# Mutating a nanobody against a Penicillium Apple domain protein

The target is an Apple domain-containing protein from Penicillium brevicompactum, possibly just one domain of it: MPSIYASVFLATALALSGAQASSECYQSVHNSTMGFFSGAAFSFSYEVQTAADCLNWCGSLEKCQAWLYVGTECDLYRTAPLSVAEIPGFTLGACV

The starting binder is a nanobody (VHH): EVQLVESGGGLVQAGGSLRLSCVASGITIDRRTMAWYRQPPGNERDWVATIAHRGTAYADSVKGRFTVSRDNAKNTLYLQMNSLEPEDTATYYCWDFRREIWGQGTLVTVSS

Modelled complex:
């Protein structure tokens, strides 16, 4: 089972170094920034009190790579945004 | 099918006021993040105002003069525009954040 163990070790190592770097794009916070995505958010809530709470929610989900936050609305995405725009009130967590 | 239909545009003298409406169908606008954009003649579409579940935001050029609001019972988004200036001349668009859809626009012309 070396391939399965290597996959588990690689996933753990990527979670700590490579995979966490890829999945850590949600930690790149951009104030006054809106992202435009190719698909709909896979989850959302209108009752998220801070951008940090939105970030933490995304971080709790393996498939979440990006998030948008505006006025207690938090939207979670599986992909990076296609483009961004400077818009007050929006906070984006993504690699841009 | 989701539709946004803007109305209330027209010709107004500088210093005047207008209220734009955006009637939504196919979605309930309650708590949704929605915005107003405008496209001046020969220019790109510019952001004007956003209303979210909690809070609003405005472009610097309209702060203090424009107010975004909604009436959930009428499923309608409003933009109250006061102290209008010729630079406010544009086609105004309503936008729904989650569906990423636009209305067809309403023309506002501000004359001297």
């Amino acid at each position: 089972m070396p391939s399965i163990y290597a996959s588990v070790f690689l996933a753990t190592a990527l979670a700590l170094s490579g995979a966490q770097a890829s999945s850590e794009c949600y930690q790149s916070v951009h104030n006054s920034t809106m992202g435009f995505f190719s698909g709909a958010a896979f989850s959302f809530s209108y009752e998220v009190q801070t951008a940090a709470d939105c970030l933490n929610w995304c971080g709790s989900l393996e498939k979440c790579q990006a998030w948008l936050y505006v006025g207690t609305e938090c939207d979670l995405y599986r992909t990076a945004p296609l483009s961004v725009a400077e818009i007050p009130g929006f906070t984006l967590g993504a690699c841009v | 099918e989701v539709q946004l239909v803007e109305s209330g545009g027209g010709l107004v003298q500088a210093g005047g006021s207008l209220r734009l409406s955006c009637v939504a169908s196919g979605i309930t606008i309650d708590r949704r993040t929605m915005a107003w954009y405008r496209q001046p003649p020969g220019n790109e579409r510019d952001w004007v105002a956003t209303i979210a579940h909690r809070g609003t935001a405005y472009a610097d050029s309209v702060k203090g003069r424009f107010t975004v609001s909604r009436d959930n019972a009428k499923n309608t988004l409003y933009l109250q525009m006061n102290s209008l200036e010729p630079e406010d001349t544009a086609t105004y668009y309503c936008w729904d954040f989650r569906r990423e859809i636009w209305g067809q626009g309403t023309l506002v012309t501000v004359s001297s």

The site on the target combines strands and loops. The strands supply hydrophobic M34, F36, F44, L68, V70 and F90, plus acidic E73 and D75. The loops add F37, Y46, G71, T72 and the stretch from I87 to G89.

All structures and outcomes here come from computer predictions, with nothing measured. Residues are numbered sequentially along each chain, without an antibody numbering scheme. Each candidate mutates the parent, meaning the best nanobody so far.

## F97V

Q: Would F97V, in CDR3, be a step backward?

A: Yes, predicted binding worsens. The parent's F97 lies against target M34, L68, E73, D75 and F90. Valine may be too small to span that patch, though the candidate has no reliable pose to confirm it.

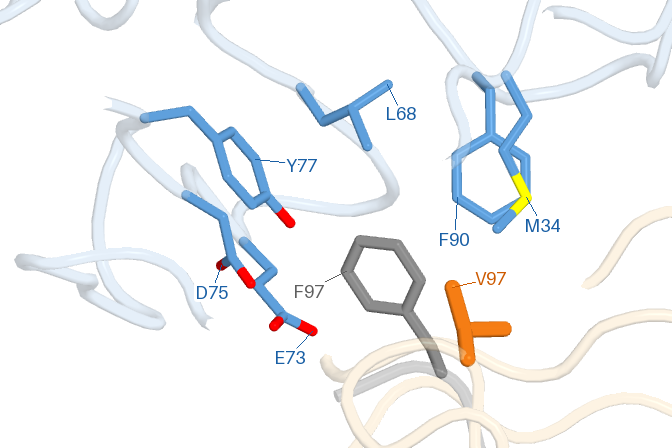
F97V overlaid on the parent's pose, with the old side chain gray, the new one orange, and target residues including M34, L68 and F90 blue. Here and below, any dashes link polar atoms that lie close in one sampled model; only those that persist from model to model count as bonds in the text.

## R98L

Q: Does R98L, in CDR3, gain or lose affinity?

A: It loses predicted affinity. The binder's R98 touches target F44, hydrogen-bonds to Y46 and forms salt bridges with E73 and D75. Leucine can make none of those polar bonds, and its placement is uncertain.

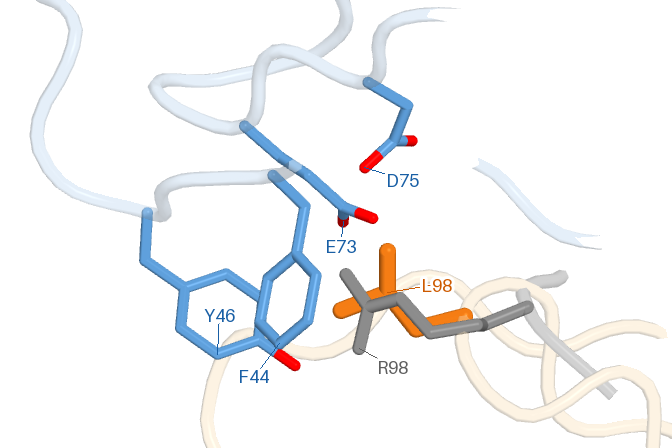
R98L with target F44, Y46, E73 and D75.

## R31F

Q: Is R31F, in CDR1, better, worse or a tie?

A: Worse, as modelled. The binder's R31 rests against target Y46. Phenylalanine could in principle stack there, but no dependable pose emerges, leaving the loss unexplained.

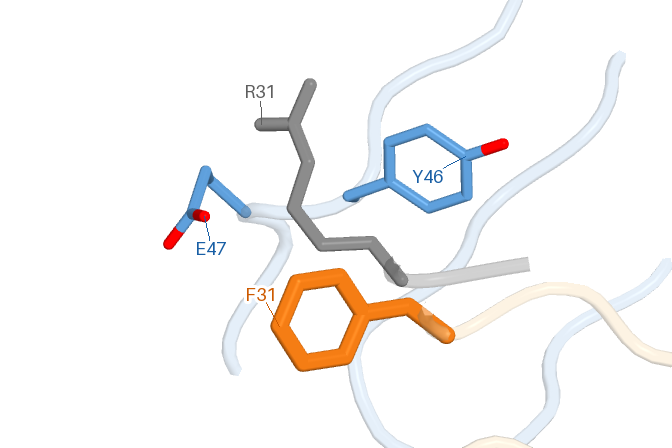
R31F with target Y46 and E47.

## D30S, A57Y and F97V

Q: Would D30S, A57Y and F97V together set the binder back?

A: No, they are a large predicted step forward, and this becomes the parent. Binder position 30 makes no lasting contact either way. In CDR2, A57 touched target P88, whereas the larger Y57 reaches V70 and G89. The binder's V97 keeps target M34 and F90, while its W95 picks up F36 and its R98 shifts against A41 and D75.

Since F97V loses alone, its companions evidently matter. The tyrosine's reach is a plausible reason, but it is not tested separately.

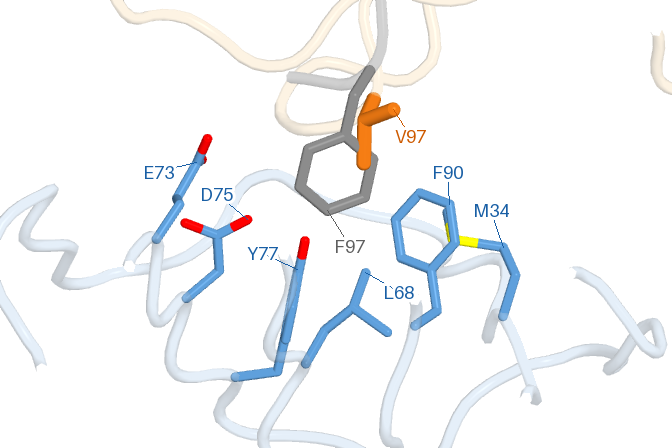
F97V with target M34, L68, Y77 and F90.

## R32I, H53Y, Y57R and E100N

Q: What do R32I, H53Y, Y57R and E100N do to affinity?

A: Predicted affinity falls sharply. In the parent, R32 grazes target Y46 and E73, H53 engages Y46 and E47, Y57 covers V70 and G89, and E100 hydrogen-bonds to the F37 backbone. With no trustworthy new pose, blame cannot be assigned.

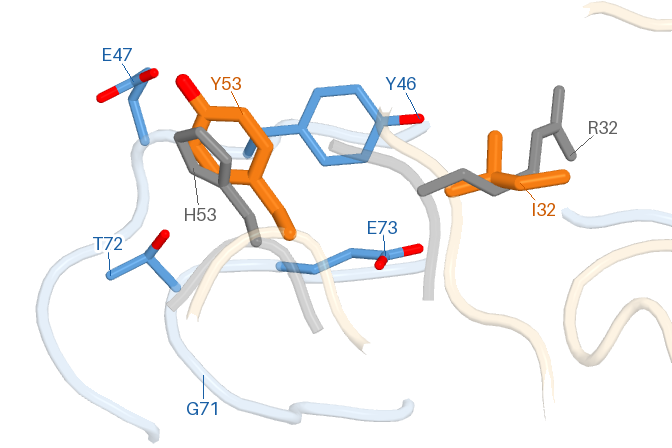
H53Y and R32I with target Y46, E47 and E73.

## H53T

Q: Better, worse or a tie for H53T, in CDR2?

A: A predicted tie, so the parent stays. Histidine leans on target Y46 and hydrogen-bonds to E47, while threonine only brushes Y46, T72 and E73. The binder's R31 gains a salt bridge to target E47, which may compensate.

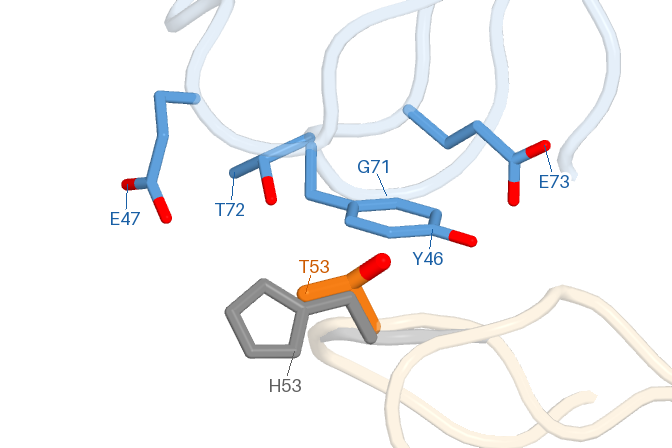
H53T with target Y46, E47, T72 and E73.

## T33A, H53L, R54E and Y57S

Q: Would T33A, H53L, R54E and Y57S be a step backward?

A: Yes, modelled binding worsens greatly, and the pose becomes uncertain. The mutations remove the binder's T33 hydroxyl near target E73, its H53 ring at Y46 and its Y57 ring over V70. They also put a negative charge beside target G71 and T72, near an already acidic patch. Any of these could contribute.

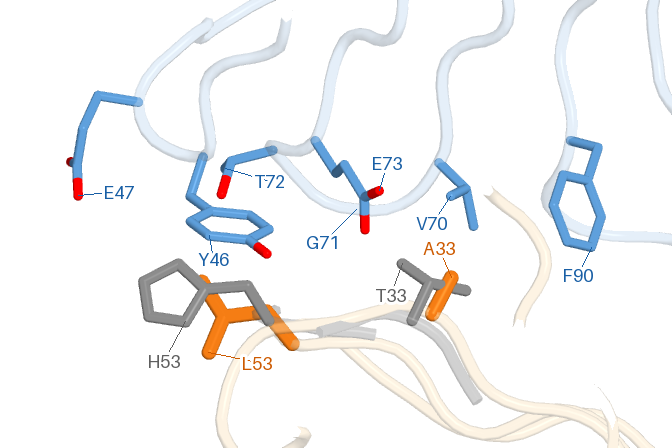
T33A and H53L with target Y46, V70, E73 and F90.

## R54S

Q: Does R54S, in CDR2, raise or lower affinity?

A: It lowers predicted affinity substantially. The binder's R54 lies along target G71 and T72, with a backbone-to-backbone hydrogen bond to G71. Serine hardly reaches either, suggesting that a long side chain helps seat this loop.

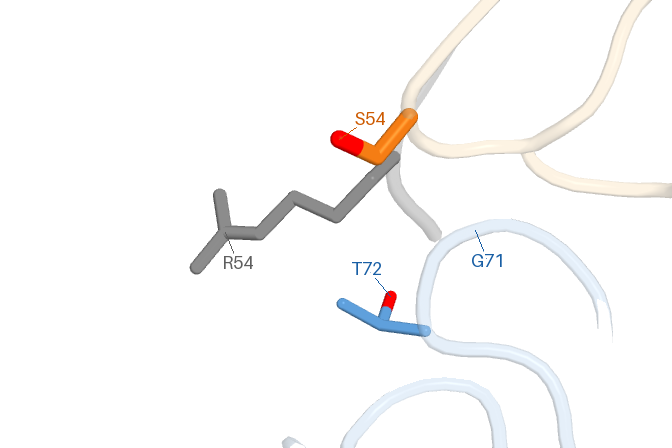
R54S with target G71 and T72.

## W95Y, R98Y and E100K

Q: How do W95Y, R98Y and E100K in CDR3 compare with the parent?

A: Much worse, by prediction, with no credible pose. The binder gives up its tryptophan over target M34 and F36 and its salt bridge to E73, and reverses the charge beside F37. Their separate costs are unknown.

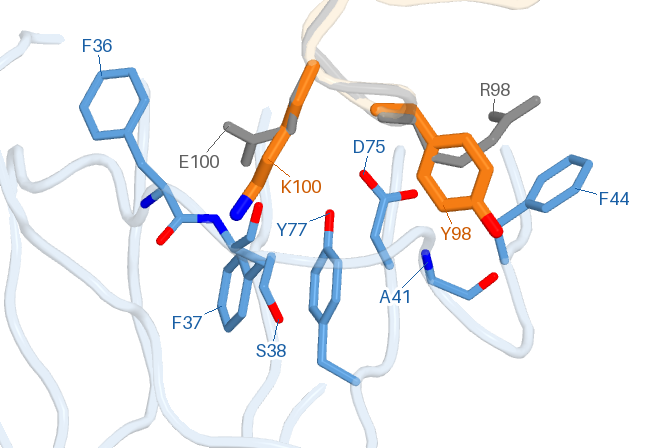
R98Y and E100K overlaid on the parent's pose, with target F36, F37, F44 and D75.

## T33A

Q: Would T33A alone, in CDR1, cost the binder ground?

A: No, it is a big predicted advance and becomes the parent. Threonine touched target V70 and F90 and hydrogen-bonded to E73 through both side chain and backbone. Alanine keeps only the backbone bond. However, the binder's R32 now settles against target Y46, and its R98 gains a backbone bond with A41. A smaller residue may let the neighboring loops sit more snugly.

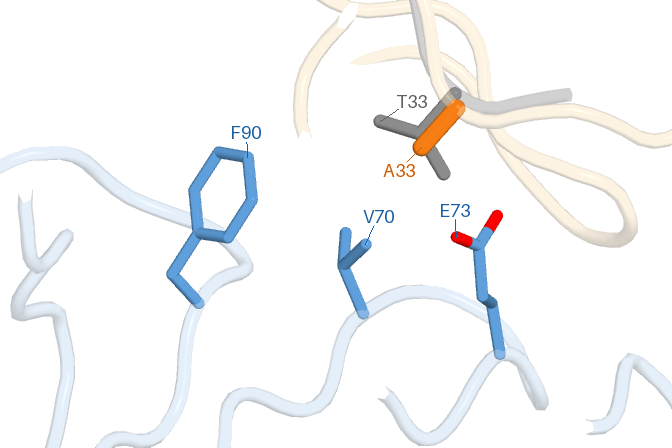
T33A with target V70, E73 and F90.

## H53R

Q: Does H53R gain or lose affinity?

A: It loses a great deal of predicted affinity. Arginine trades histidine's contact with target Y46 for a hydrogen bond to that residue's backbone and a salt bridge to E47. Elsewhere, the binder's Y57 leaves target V70 and its R98 loses the E73 salt bridge. The new bonds seem to come at the expense of the wider fit.

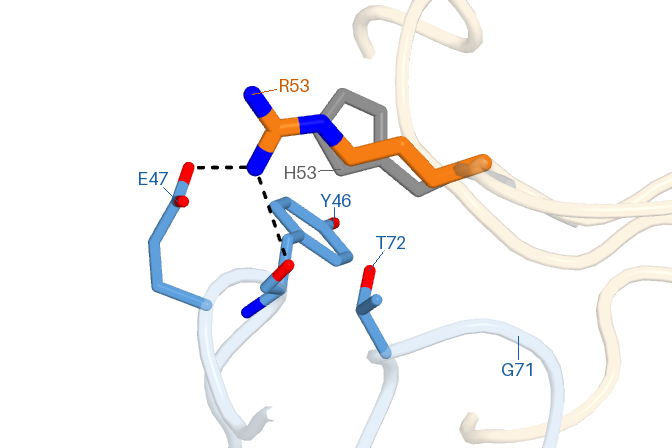
H53R with target Y46 and E47.

## R31T, R54N, Y57L and R98K

Q: Are R31T, R54N, Y57L and R98K better, worse or a tie?

A: Far worse in the prediction, and the binder cannot be placed reliably. Smaller side chains now occupy the positions that faced target Y46, T72 and V70. Lysine keeps the charge at binder position 98 but lacks arginine's broad hydrogen-bonding group. No single cause stands out.

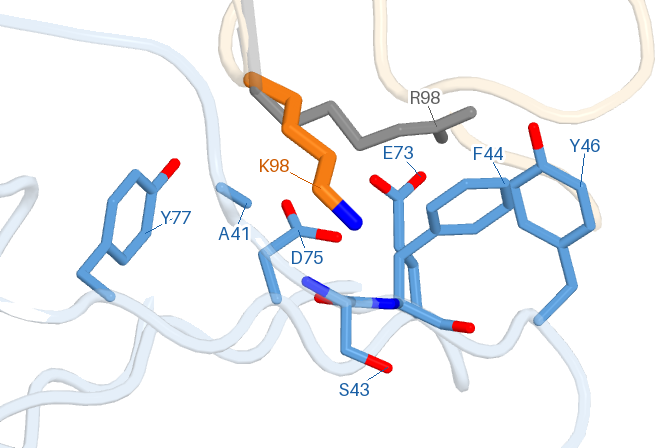
R98K overlaid on the parent's pose, with target F44, Y46, E73 and D75.

## S30I, H53N, R54S and Y57S

Q: Would S30I, H53N, R54S and Y57S be a step backward?

A: Yes, a large predicted one. Binder position 30 still just skims target Y46, and N53 swaps Y46 for a hydrogen bond to T72. The binder's S54 touches only target G71, and its S57 gives up V70 and G89. CDR2's thinner coverage probably hurts, consistent with R54S alone.

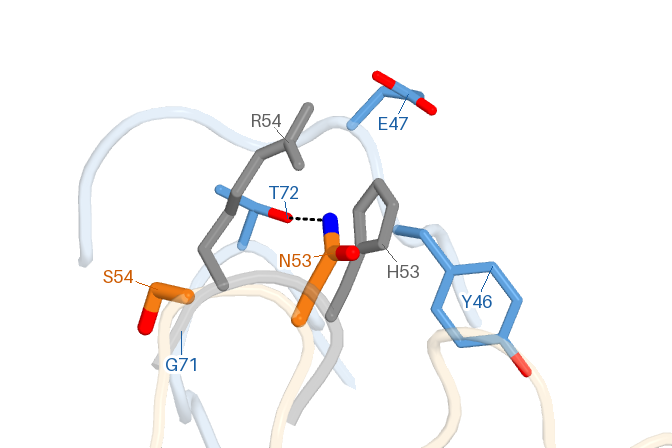
H53N and R54S with target Y46, G71 and T72.

## R31L, R99M and E100T

Q: Which way do R31L, R99M and E100T move affinity?

A: Down, as computed. The binder's L31 still meets target Y46, but M99 loses arginine's contact with A40. Its T100 only grazes target F37 and G39, forfeiting glutamate's contact with F36 and bond to the F37 backbone. Threonine may be too short, though it does not change alone.

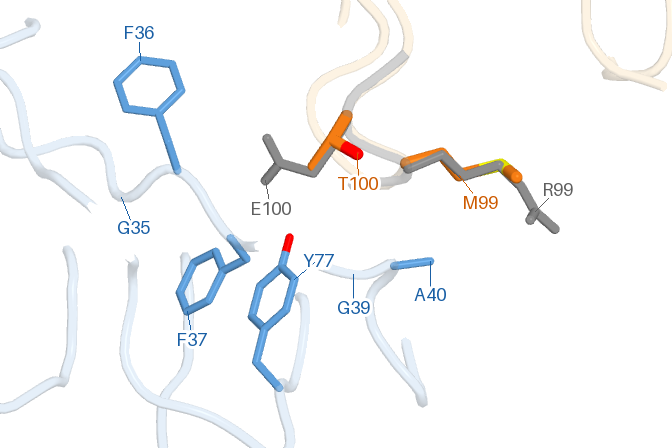
E100T and R99M with target F36, F37, G39 and A40.

## R54L

Q: Is R54L better, worse or a tie?

A: Worse, as modelled. Leucine preserves the contacts with target G71 and T72, including the backbone bond, perhaps explaining a milder loss than serine's earlier one. Farther away, the binder's Y37 loses target F36, and its R98 loses bonds to A41 and E73. The local contacts do not explain those shifts.

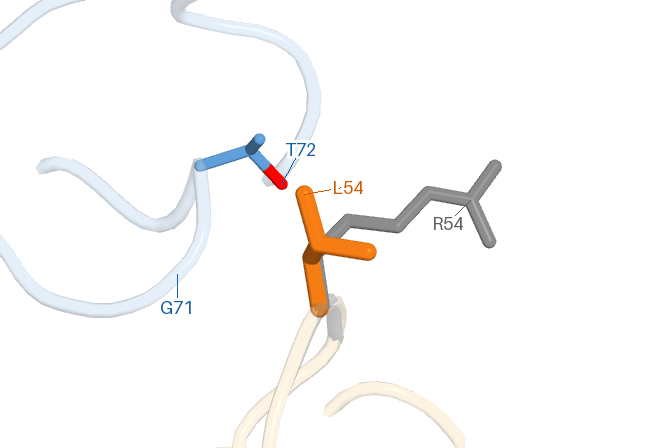
R54L with target G71 and T72.

## A52T, G55S, R99S and E100Q

Q: Would A52T, G55S, R99S and E100Q set the binder back?

A: No, predicted binding improves, making this the parent. The binder's T52 keeps target V70, position 55 stays out of contact, and S99 only skims G39 and A40. Its Q100, as long as glutamate but neutral, retains target F36 and the F37 backbone bond and adds G39.

The binder's A33, H53 and Y57 gain target F90, T72 and P88, respectively. Its backbone bonds to target E73 and G71 disappear, as does its R32 contact with Y46. The credit belongs to the set.

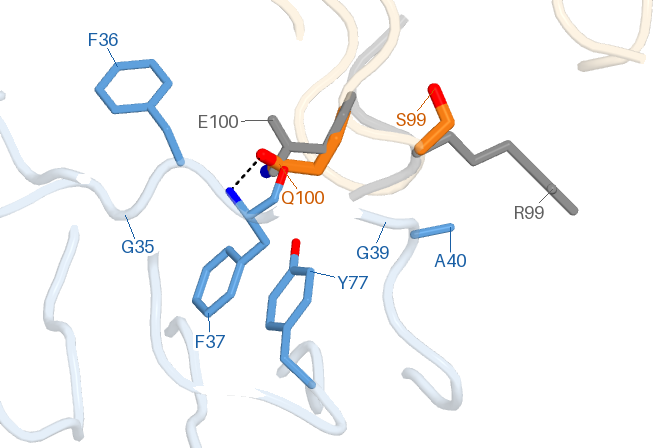
E100Q and R99S with target F36, F37, G39 and A40.

## R98V

Q: Does R98V gain or lose affinity?

A: It loses heavily in predicted affinity, so the parent stays. Valine keeps target F44 and the A41 backbone bond but drops the Y46 hydrogen bond and the E73 and D75 salt bridges. The binder's R32 finds target Y46, while H53 loses it. As with leucine, a hydrophobic side chain seems a poor partner for the acids.

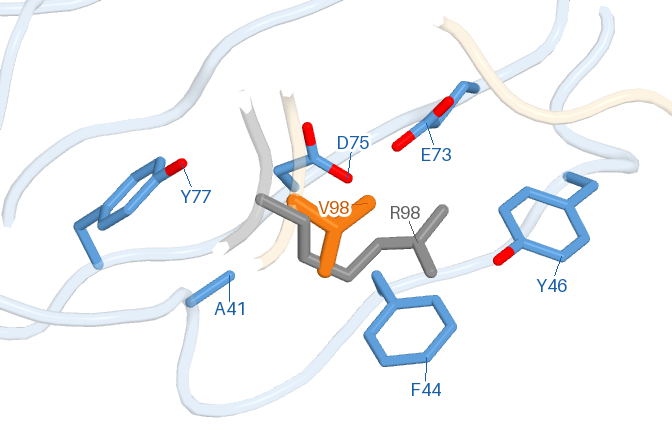
R98V with target A41, F44, Y46, E73 and D75.

## What this target wants from a binder

The best design carries D30S, T33A, A52T, G55S, A57Y, F97V, R99S and E100Q. It has a confidently modelled interface and is predicted to bind far better than the start.

Its sequence is: EVQLVESGGGLVQAGGSLRLSCVASGITISRRAMAWYRQPPGNERDWVATITHRSTYYADSVKGRFTVSRDNAKNTLYLQMNSLEPEDTATYYCWDVRSQIWGQGTLVTVSS

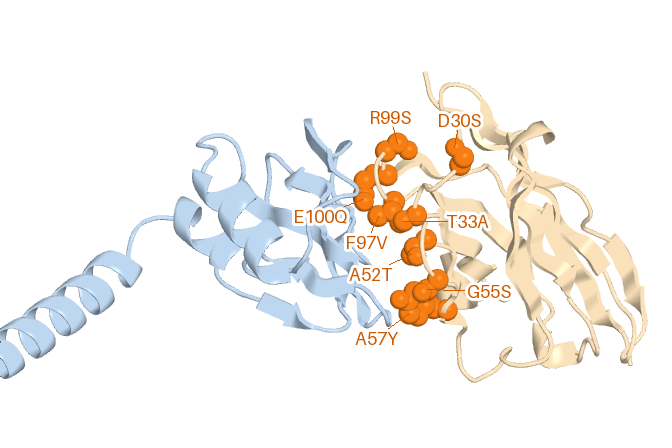
The final complex, with the target pale blue, the binder pale orange and side chains that differ from the start as orange spheres.

The predictions favor arginine at binder position 98, facing target Y46, E73 and D75. Around it, the binder's W95, V97, Y37 and W102 cover the hydrophobic patch of target M34, F36 and F90, although valine succeeds only alongside other mutations. Binder position 100 appears to suit a long polar side chain that reaches the target's F37 backbone.

In CDR1, they favor a small alanine at 33 and keeping R31 beside target Y46. In CDR2, they favor keeping R54, with histidine or, on an earlier parent, threonine at 53. The binder's Y57 and framework W47 cover the target loop around P88.

The changes to avoid, by these predictions, are hydrophobic replacements for the binder's R98, phenylalanine at 31, serine or leucine at 54, and arginine at 53, whose new salt bridge comes with losses elsewhere.